# Designing a nanobody against hemerythrin

The target is a hemerythrin from Sulfurivirga, a member of a family of iron-binding helical proteins. The site is a largely nonpolar surface formed by helices and neighboring loops. Every structure and binding effect here is computed, not measured.

Target sequence: MIKIVKYLQIKVAAMLYSPENMPRVAREDMNHTHEEEVALVNRIADAIEALELGDSRGDLVPLLDEWLAHTRAHFDSEHAIMEACGFPAYAVHRGEHERVFEILTQVIERYRKEGELAPLKQFVMETWPNWFDNHVNTMDFATAHFANMAEQQGKPF

Starting nanobody: QVQLVESGGGLVQAGGSLRLSCTASGYTGPFDLMAWYRQAPGKERELVAAIGDDGKALYADSVKGRFTISRDNTKNTVSLQMDSLKPEDTAVYYCNAIGYDEPELVFGMFWGQGTQVTVSS

The two are predicted to dock like this:
Amino acid sequence: MIKIVKYLQIKVAAMLYSPENMPRVAREDMNHTHEEEVALVNRIADAIEALELGDSRGDLVPLLDEWLAHTRAHFDSEHAIMEACGFPAYAVHRGEHERVFEILTQVIERYRKEGELAPLKQFVMETWPNWFDNHVNTMDFATAHFANMAEQQGKPF
Amino acid sequence: QVQLVESGGGLVQAGGSLRLSCTASGYTGPFDLMAWYRQAPGKERELVAAIGDDGKALYADSVKGRFTISRDNTKNTVSLQMDSLKPEDTAVYYCNAIGYDEPELVFGMFWGQGTQVTVSS
Repeated sequence: MIKIVKYLQIKVAAMLYSPENMPRVAREDMNHTHEEEVALVNRIADAIEALELGDSRGDLVPLLDEWLAHTRAHFDSEHAIMEACGFPAYAVHRGEHERVFEILTQVIERYRKEGELAPLKQFVMETWPNWFDNHVNTMDFATAHFANMAEQQGKPF
Repeated sequence: QVQLVESGGGLVQAGGSLRLSCTASGYTGPFDLMAWYRQAPGKERELVAAIGDDGKALYADSVKGRFTISRDNTKNTVSLQMDSLKPEDTAVYYCNAIGYDEPELVFGMFWGQGTQVTVSS
């Protein structure tokens, strides 16, 4: 009992997405952007949990605005990398970004305008972390290796 | 279960040729990206060549003009024709594929076990 409860409390109190468990790719500029986004998502997760406990001192809306802007810049930078190096699966990779960005925009807008916390919480706590882990380990992995190969050829990004 | 099986590695003299082949089983439809990576002793794994489902191919500078990647989407096969081989091409060569993993409803990335290529001088 006590051992299980202490373990569950540690896992719940730990960051939603541990930085040491963040998937990494063969480019530090991409890893750095991913680290910033994970840190921001963890702060958003903490703010949602605080709000549910009646603590609204951490204003959620500014964090969501920051997240939306960061995600736009994140995806745009990867699109520029892929365009510059002619990444063969660019359309598929971009399509994943467009799909997720649309969902992100919708859940943020519904919270901002209608106070719909449950869909936002589901996206932050489950949907986005699962998507992010998969996306970085597949499409970003390939993109980073391909971009590095192109840089060895002297092509600017 | 998606499995990638490489073949065609071996020992060859400098200036010789080898053809690597990789066939996927357990996957429906063409992969979005297929590639060959290599890893020499004490070095990081590096991309050698990649090919999209439309046949667009790109190569590392170190192999351009000597290596040719190709794929057969009907057989889910990717091949690497390696000509004018050099001792610095010695490495374990890995087949790689990325595509939508329908049972898991996410993208999957799949690796072969690798095949040794050794180029003697």

Numbering runs sequentially along each chain, without an antibody scheme. All mutations are in the nanobody, and the residues they touch are the target's. Each step is compared with the baseline, the best design so far.

## Step 1: A50F/I98K/V106H

A50 in CDR2 rests against F146, while I98 and V106 in CDR3 meet M139 and N134, respectively. What happens when all three change?

Prediction: Binding is sharply reduced, and no reliable pose emerges. One plausible cause is the cost of burying lysine's charge beside nonpolar M139.

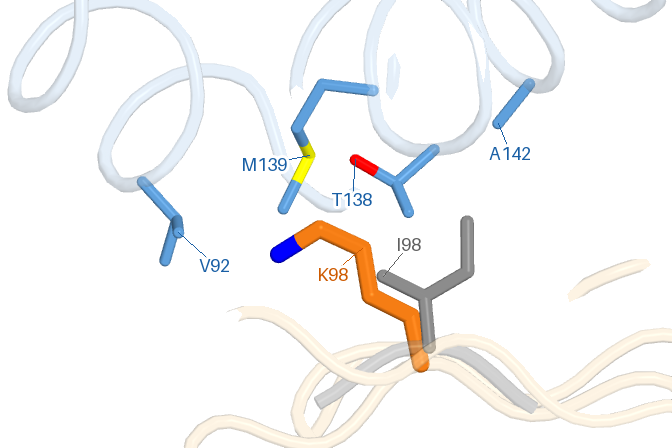
I98K, laid onto the earlier pose, near V92, T138, M139 and A142, with the old side chain gray, the new one orange and target residues blue. In every panel, a dashed line is a polar contact in that particular model; some don't hold up in repeat predictions, and the text doesn't count them.

## Step 2: L33S/I98L/F107W

L33 in CDR1 touches F87 and P88, and I98 touches M139. F107 sits among V92, E96, T138 and M139, its backbone hydrogen-bonded to N134. How do serine, leucine and tryptophan compare?

Prediction: The combination is harmless, but the baseline stays. W107 adds a hydrogen bond to E96 and L98 reaches T138, while S33 only grazes P88. Gains and losses may cancel.

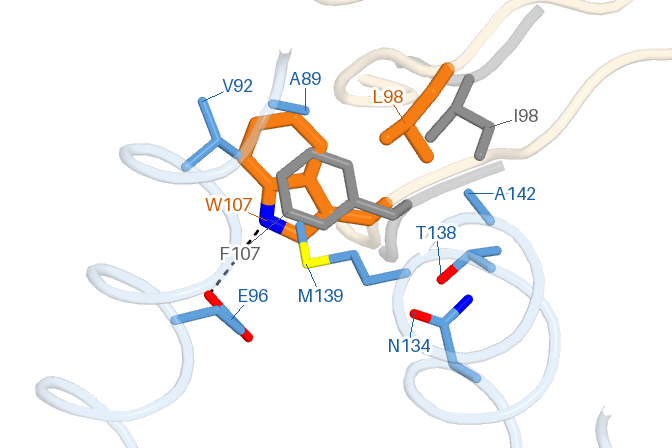
F107W and I98L beside target residues V92, E96, N134, T138 and M139.

## Step 3: A50L/G52T/F107Q

A50 contacts F146, G52 brushes P88, and F107 lies against V92 and M139. What comes of enlarging the first two and making the third polar?

Prediction: Affinity decreases steeply, leaving the pose uncertain. Glutamine probably cannot replace the ring's nonpolar surface, and threonine may crowd P88.

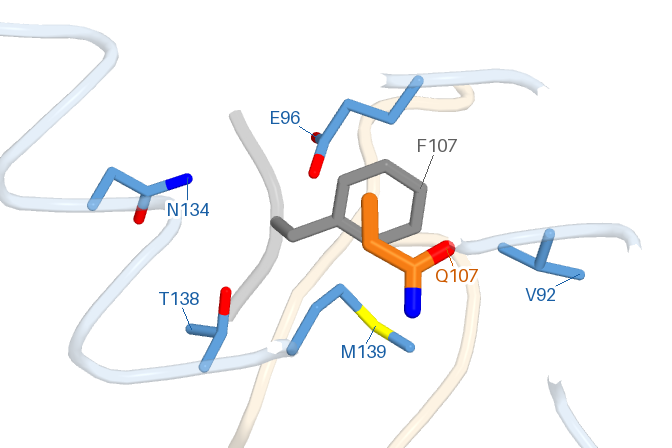
F107Q among target residues V92, E96, N134, T138 and M139.

## Step 4: A50F/D54E/I98L

A50 meets F146 and I98 meets M139, while D54 has no lasting contact. How does this combination fare?

Prediction: Binding is improved, and all three mutations enter the baseline. F50 lies against F146, L98 touches both T138 and M139, and the nanobody's K56 gains F157. Leucine's different branching may fit better. Since A50F is tolerated here, it is unlikely to explain step 1 alone.

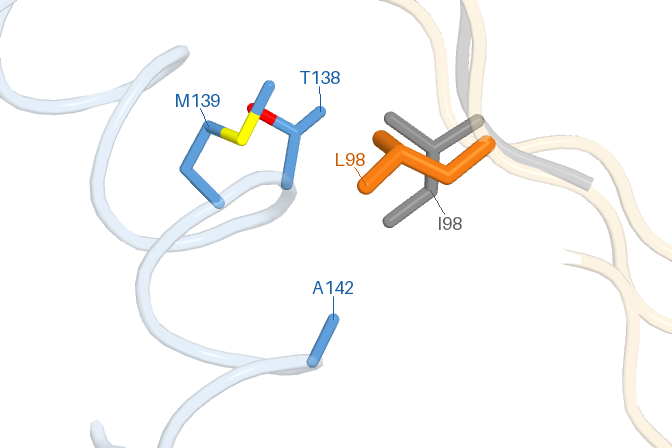
I98L next to target residues T138, M139 and A142.

## Step 5: F50R/Y59Q/F107L

F50 touches F146, Y59's backbone hydrogen-bonds to Q153, and F107 contacts V92, E96 and M139. What follows from replacing these aromatic residues?

Prediction: The change is very harmful, with no dependable pose. Arginine brings charge to a nonpolar patch, and leucine may be too small to stand in for F107.

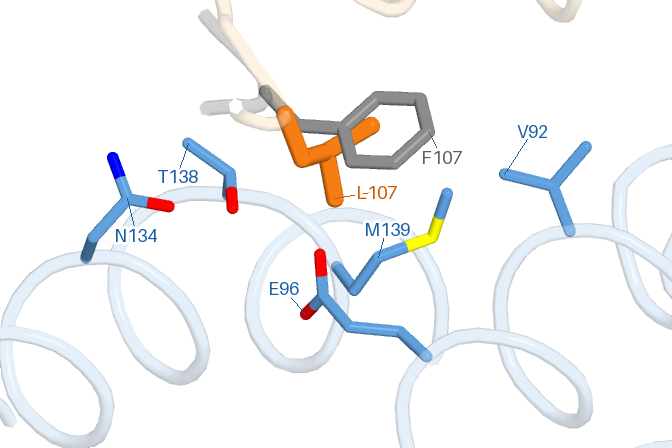
F107L with target residues V92, E96, N134, T138 and M139.

## Step 6: L58I/L98H

L58 lies against F146, M149, A150 and F157, and L98 against T138 and M139. How do isoleucine and histidine serve in their places?

Prediction: Binding is greatly reduced. I58 keeps the same partners, but H98 trades its own for A142, and F107 loses E96. This suggests that polar histidine is the main problem.

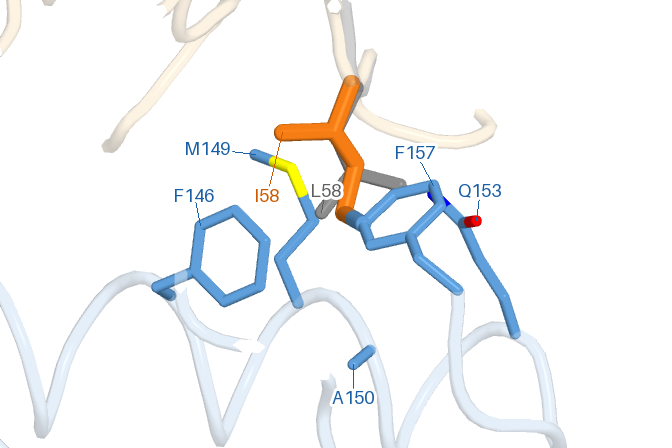
L58I beside target residues F146, M149, A150 and F157.

## Step 7: G52F/K56F

G52 skims P88 and F157, while K56 leans on F157. What do two new rings in CDR2 do?

Prediction: Affinity decreases substantially. Both rings reach P88 and F146, and F52 also meets F87 and A89, but the nanobody's L33 loses its hold on F87, P88 and A89. The added bulk appears to displace useful packing.

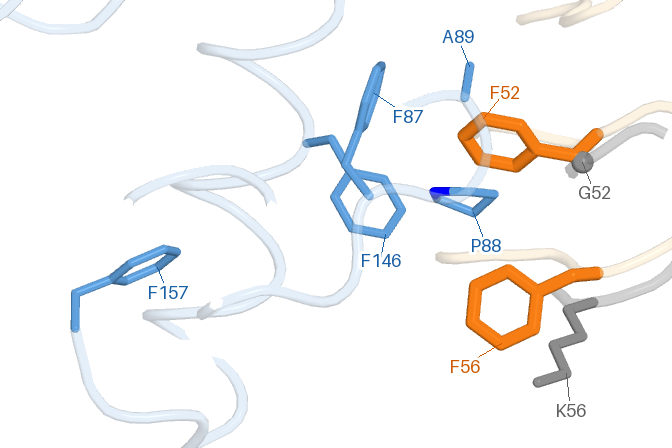
G52F and K56F near target residues F87, P88, A89 and F146.

## Step 8: F50G/L98R/F107N

F50 contacts F146, while L98 and F107 share M139. What if they become glycine, arginine and asparagine?

Prediction: Together they are strongly harmful. G50 hardly reaches the target. R98 and N107 retain M139, but the former loses T138 and the latter loses V92, E96 and the backbone bond to N134. Poorer nonpolar coverage is the likely cost.

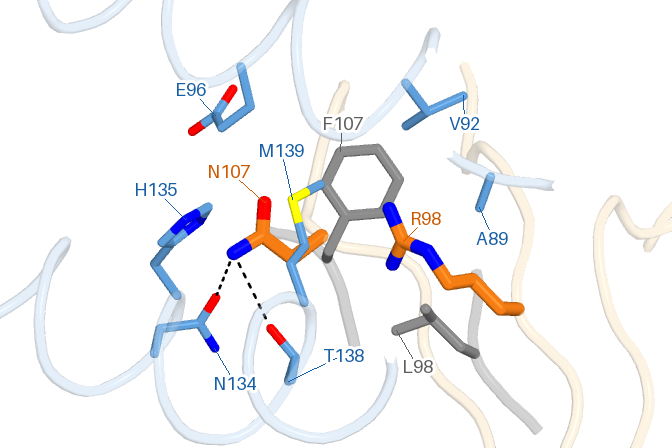
F107N and L98R among target residues V92, E96, N134, T138 and M139.

## Step 9: L33R/L98F

L33 covers F87, P88 and A89, and L98 sits on T138 and M139. How does the site respond to a charge and a ring?

Prediction: Binding is severely reduced, and the nanobody cannot be placed with confidence. Arginine may suit the nonpolar loop poorly, and phenylalanine may be too bulky at 98.

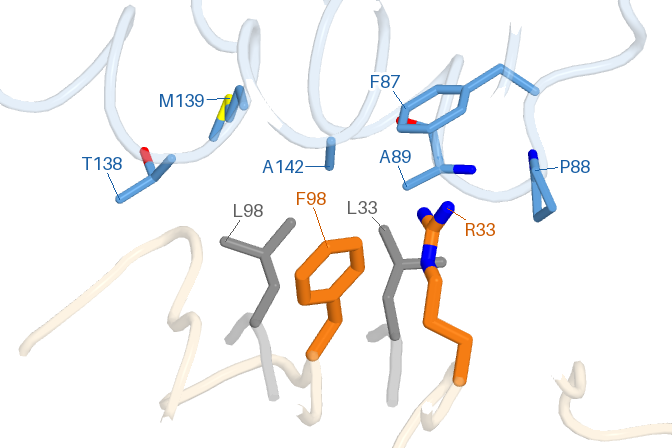
L33R and L98F with target residues F87, P88, A89, T138 and M139.

## Step 10: L58G/V106R

L58 touches F146, M149, A150 and F157, and V106 touches N134. What results from removing one side chain and lengthening the other?

Prediction: Affinity increases, making this the new baseline. G58 makes only glancing contact, but F50 gains M149 and F157, and the nanobody's D32 regains V92. R106 stays against N134. Removing leucine may let CDR2 settle differently, or arginine may suit its polar neighbor; neither mutation is tested alone.

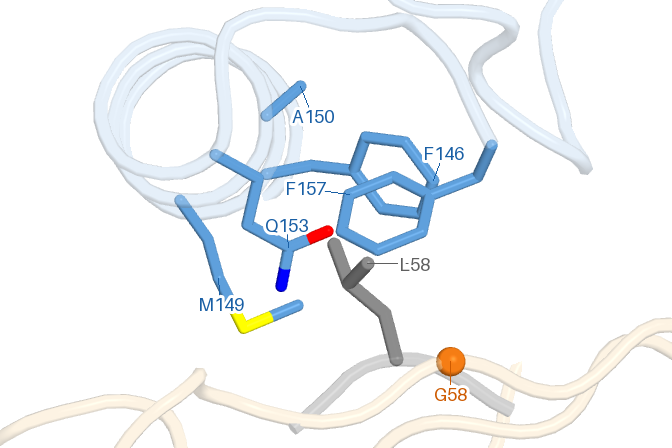
L58G beside target residues F146, M149, A150 and F157.

## Step 11: L98M/G108Q

L98 contacts T138 and M139, while G108 just brushes T138. How do longer, flexible side chains fare?

Prediction: The pair is harmful. M98 keeps the same partners and Q108 only grazes N134 and T138, so the contacts do not explain the loss.

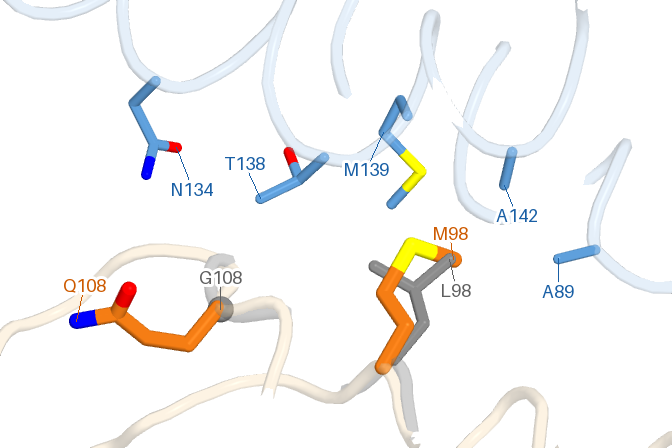
L98M and G108Q near target residues N134, T138 and M139.

## Step 12: D32F/K56S

D32 touches V92. K56 rests on F157 and hydrogen-bonds to the backbones of G86 and F157. What does replacing both charges do?

Prediction: Binding is essentially unchanged, and the baseline stands. F32 adds M139, perhaps offsetting the hydrogen bonds lost with the shorter serine.

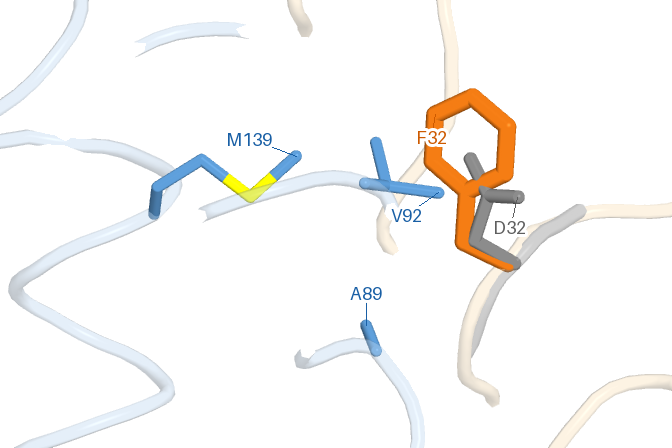
D32F beside target residues A89, V92 and M139.

## Step 13: F50A/D53A

F50 now contacts P88, F146, M149 and F157, whereas D53 has no stable partner. What happens with alanine at both?

Prediction: The pair is helpful and joins the baseline. A50 keeps only F146, while K56 leaves F157 to lie against G86 and P88. That rearrangement or the removal of D53's charge could contribute, but the contacts give no clear explanation.

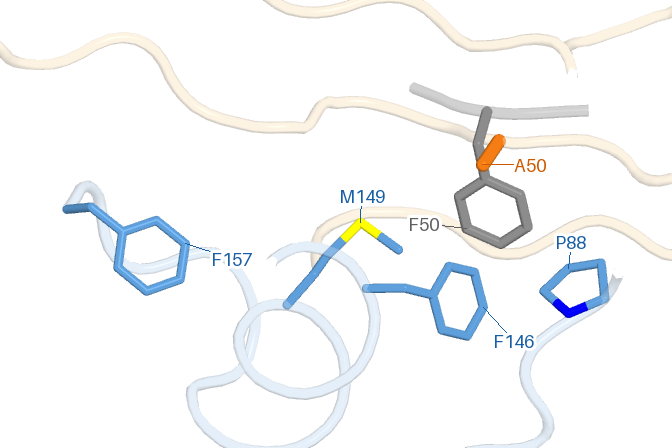
F50A among target residues P88, F146, M149 and F157.

## Step 14: G52V/Y59S/G108Y

G52, Y59 and G108 lightly touch P88, M149 and T138, respectively. How does resizing them affect the interface?

Prediction: Affinity decreases markedly. S59 and Y108 remain marginal, while V52 presses on P88 and A89. L33 shifts from P88 to A89, and K56 loses its bond to G86. As in step 7, a side chain at 52 may disturb its neighbors.

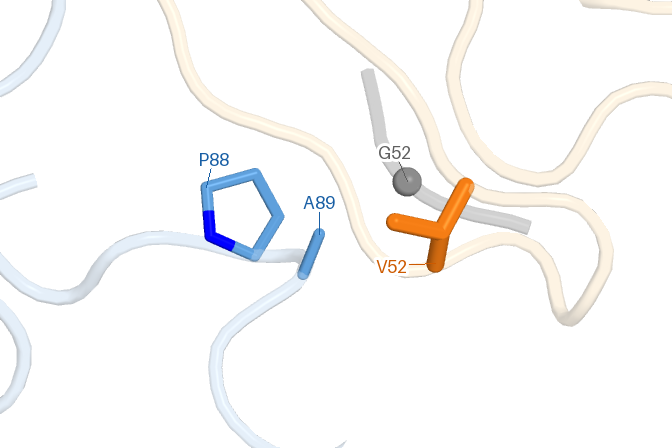
G52V next to target residues P88 and A89.

## Step 15: Y59L/R106Q

Y59 grazes M149, and R106 lies against N134. What difference do leucine and glutamine make?

Prediction: The swaps are harmless but bring no clear gain, so neither is kept. L59 remains peripheral and Q106 still meets N134, suggesting that a positive charge at 106 is not essential.

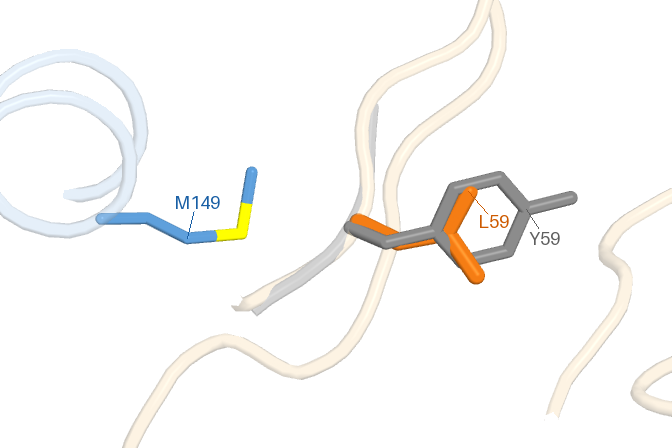
Y59L beside target residue M149.

## The resulting design: D53A/D54E/L58G/I98L/V106R

The best design comes from step 13, with position 50 back at its original alanine. Its modelled interface is confident, and predicted binding is greatly improved over the start.

Final sequence: QVQLVESGGGLVQAGGSLRLSCTASGYTGPFDLMAWYRQAPGKERELVAAIGAEGKAGYADSVKGRFTISRDNTKNTVSLQMDSLKPEDTAVYYCNALGYDEPELRFGMFWGQGTQVTVSS

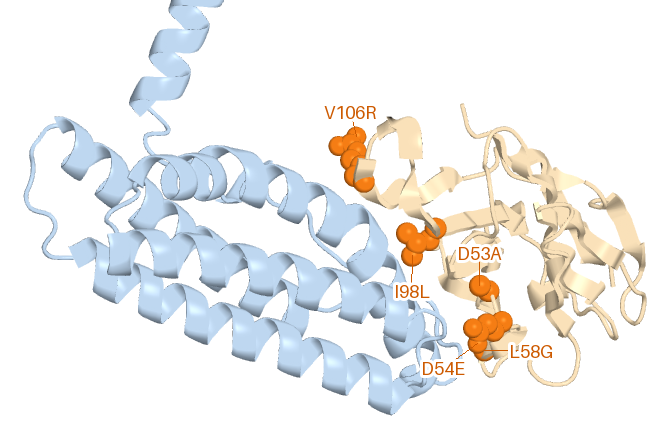
The final complex, with the target pale blue, the nanobody pale orange and side chains that differ from the start as orange spheres.

## What this target wants

Because mutations come in groups, preferences at single positions are inferences. In CDR3, the predictions favor a medium aliphatic residue at 98, preferably leucine, against T138 and M139. They also favor an aromatic at 107, phenylalanine or tryptophan, against V92, E96 and M139, with its backbone bonded to N134. Arginine and glutamine both serve at 106.

Around this core, the nanobody's L33 and K56 hold the target's G86–P88 loop, although serine is tolerated at either alongside other changes. Framework residues Y37, L47 and W111, never varied, cover the patch formed by F141, H145, F146 and M149. Position 50 accepts alanine or phenylalanine, and 58 needs no side chain.

The predictions argue against charged or aromatic residues at 98, losing the ring at 107, replacing glycine at 52, and possibly arginine at 33 or 50. Overall, they favor a well-fitted nonpolar core with a compact CDR2 beside it.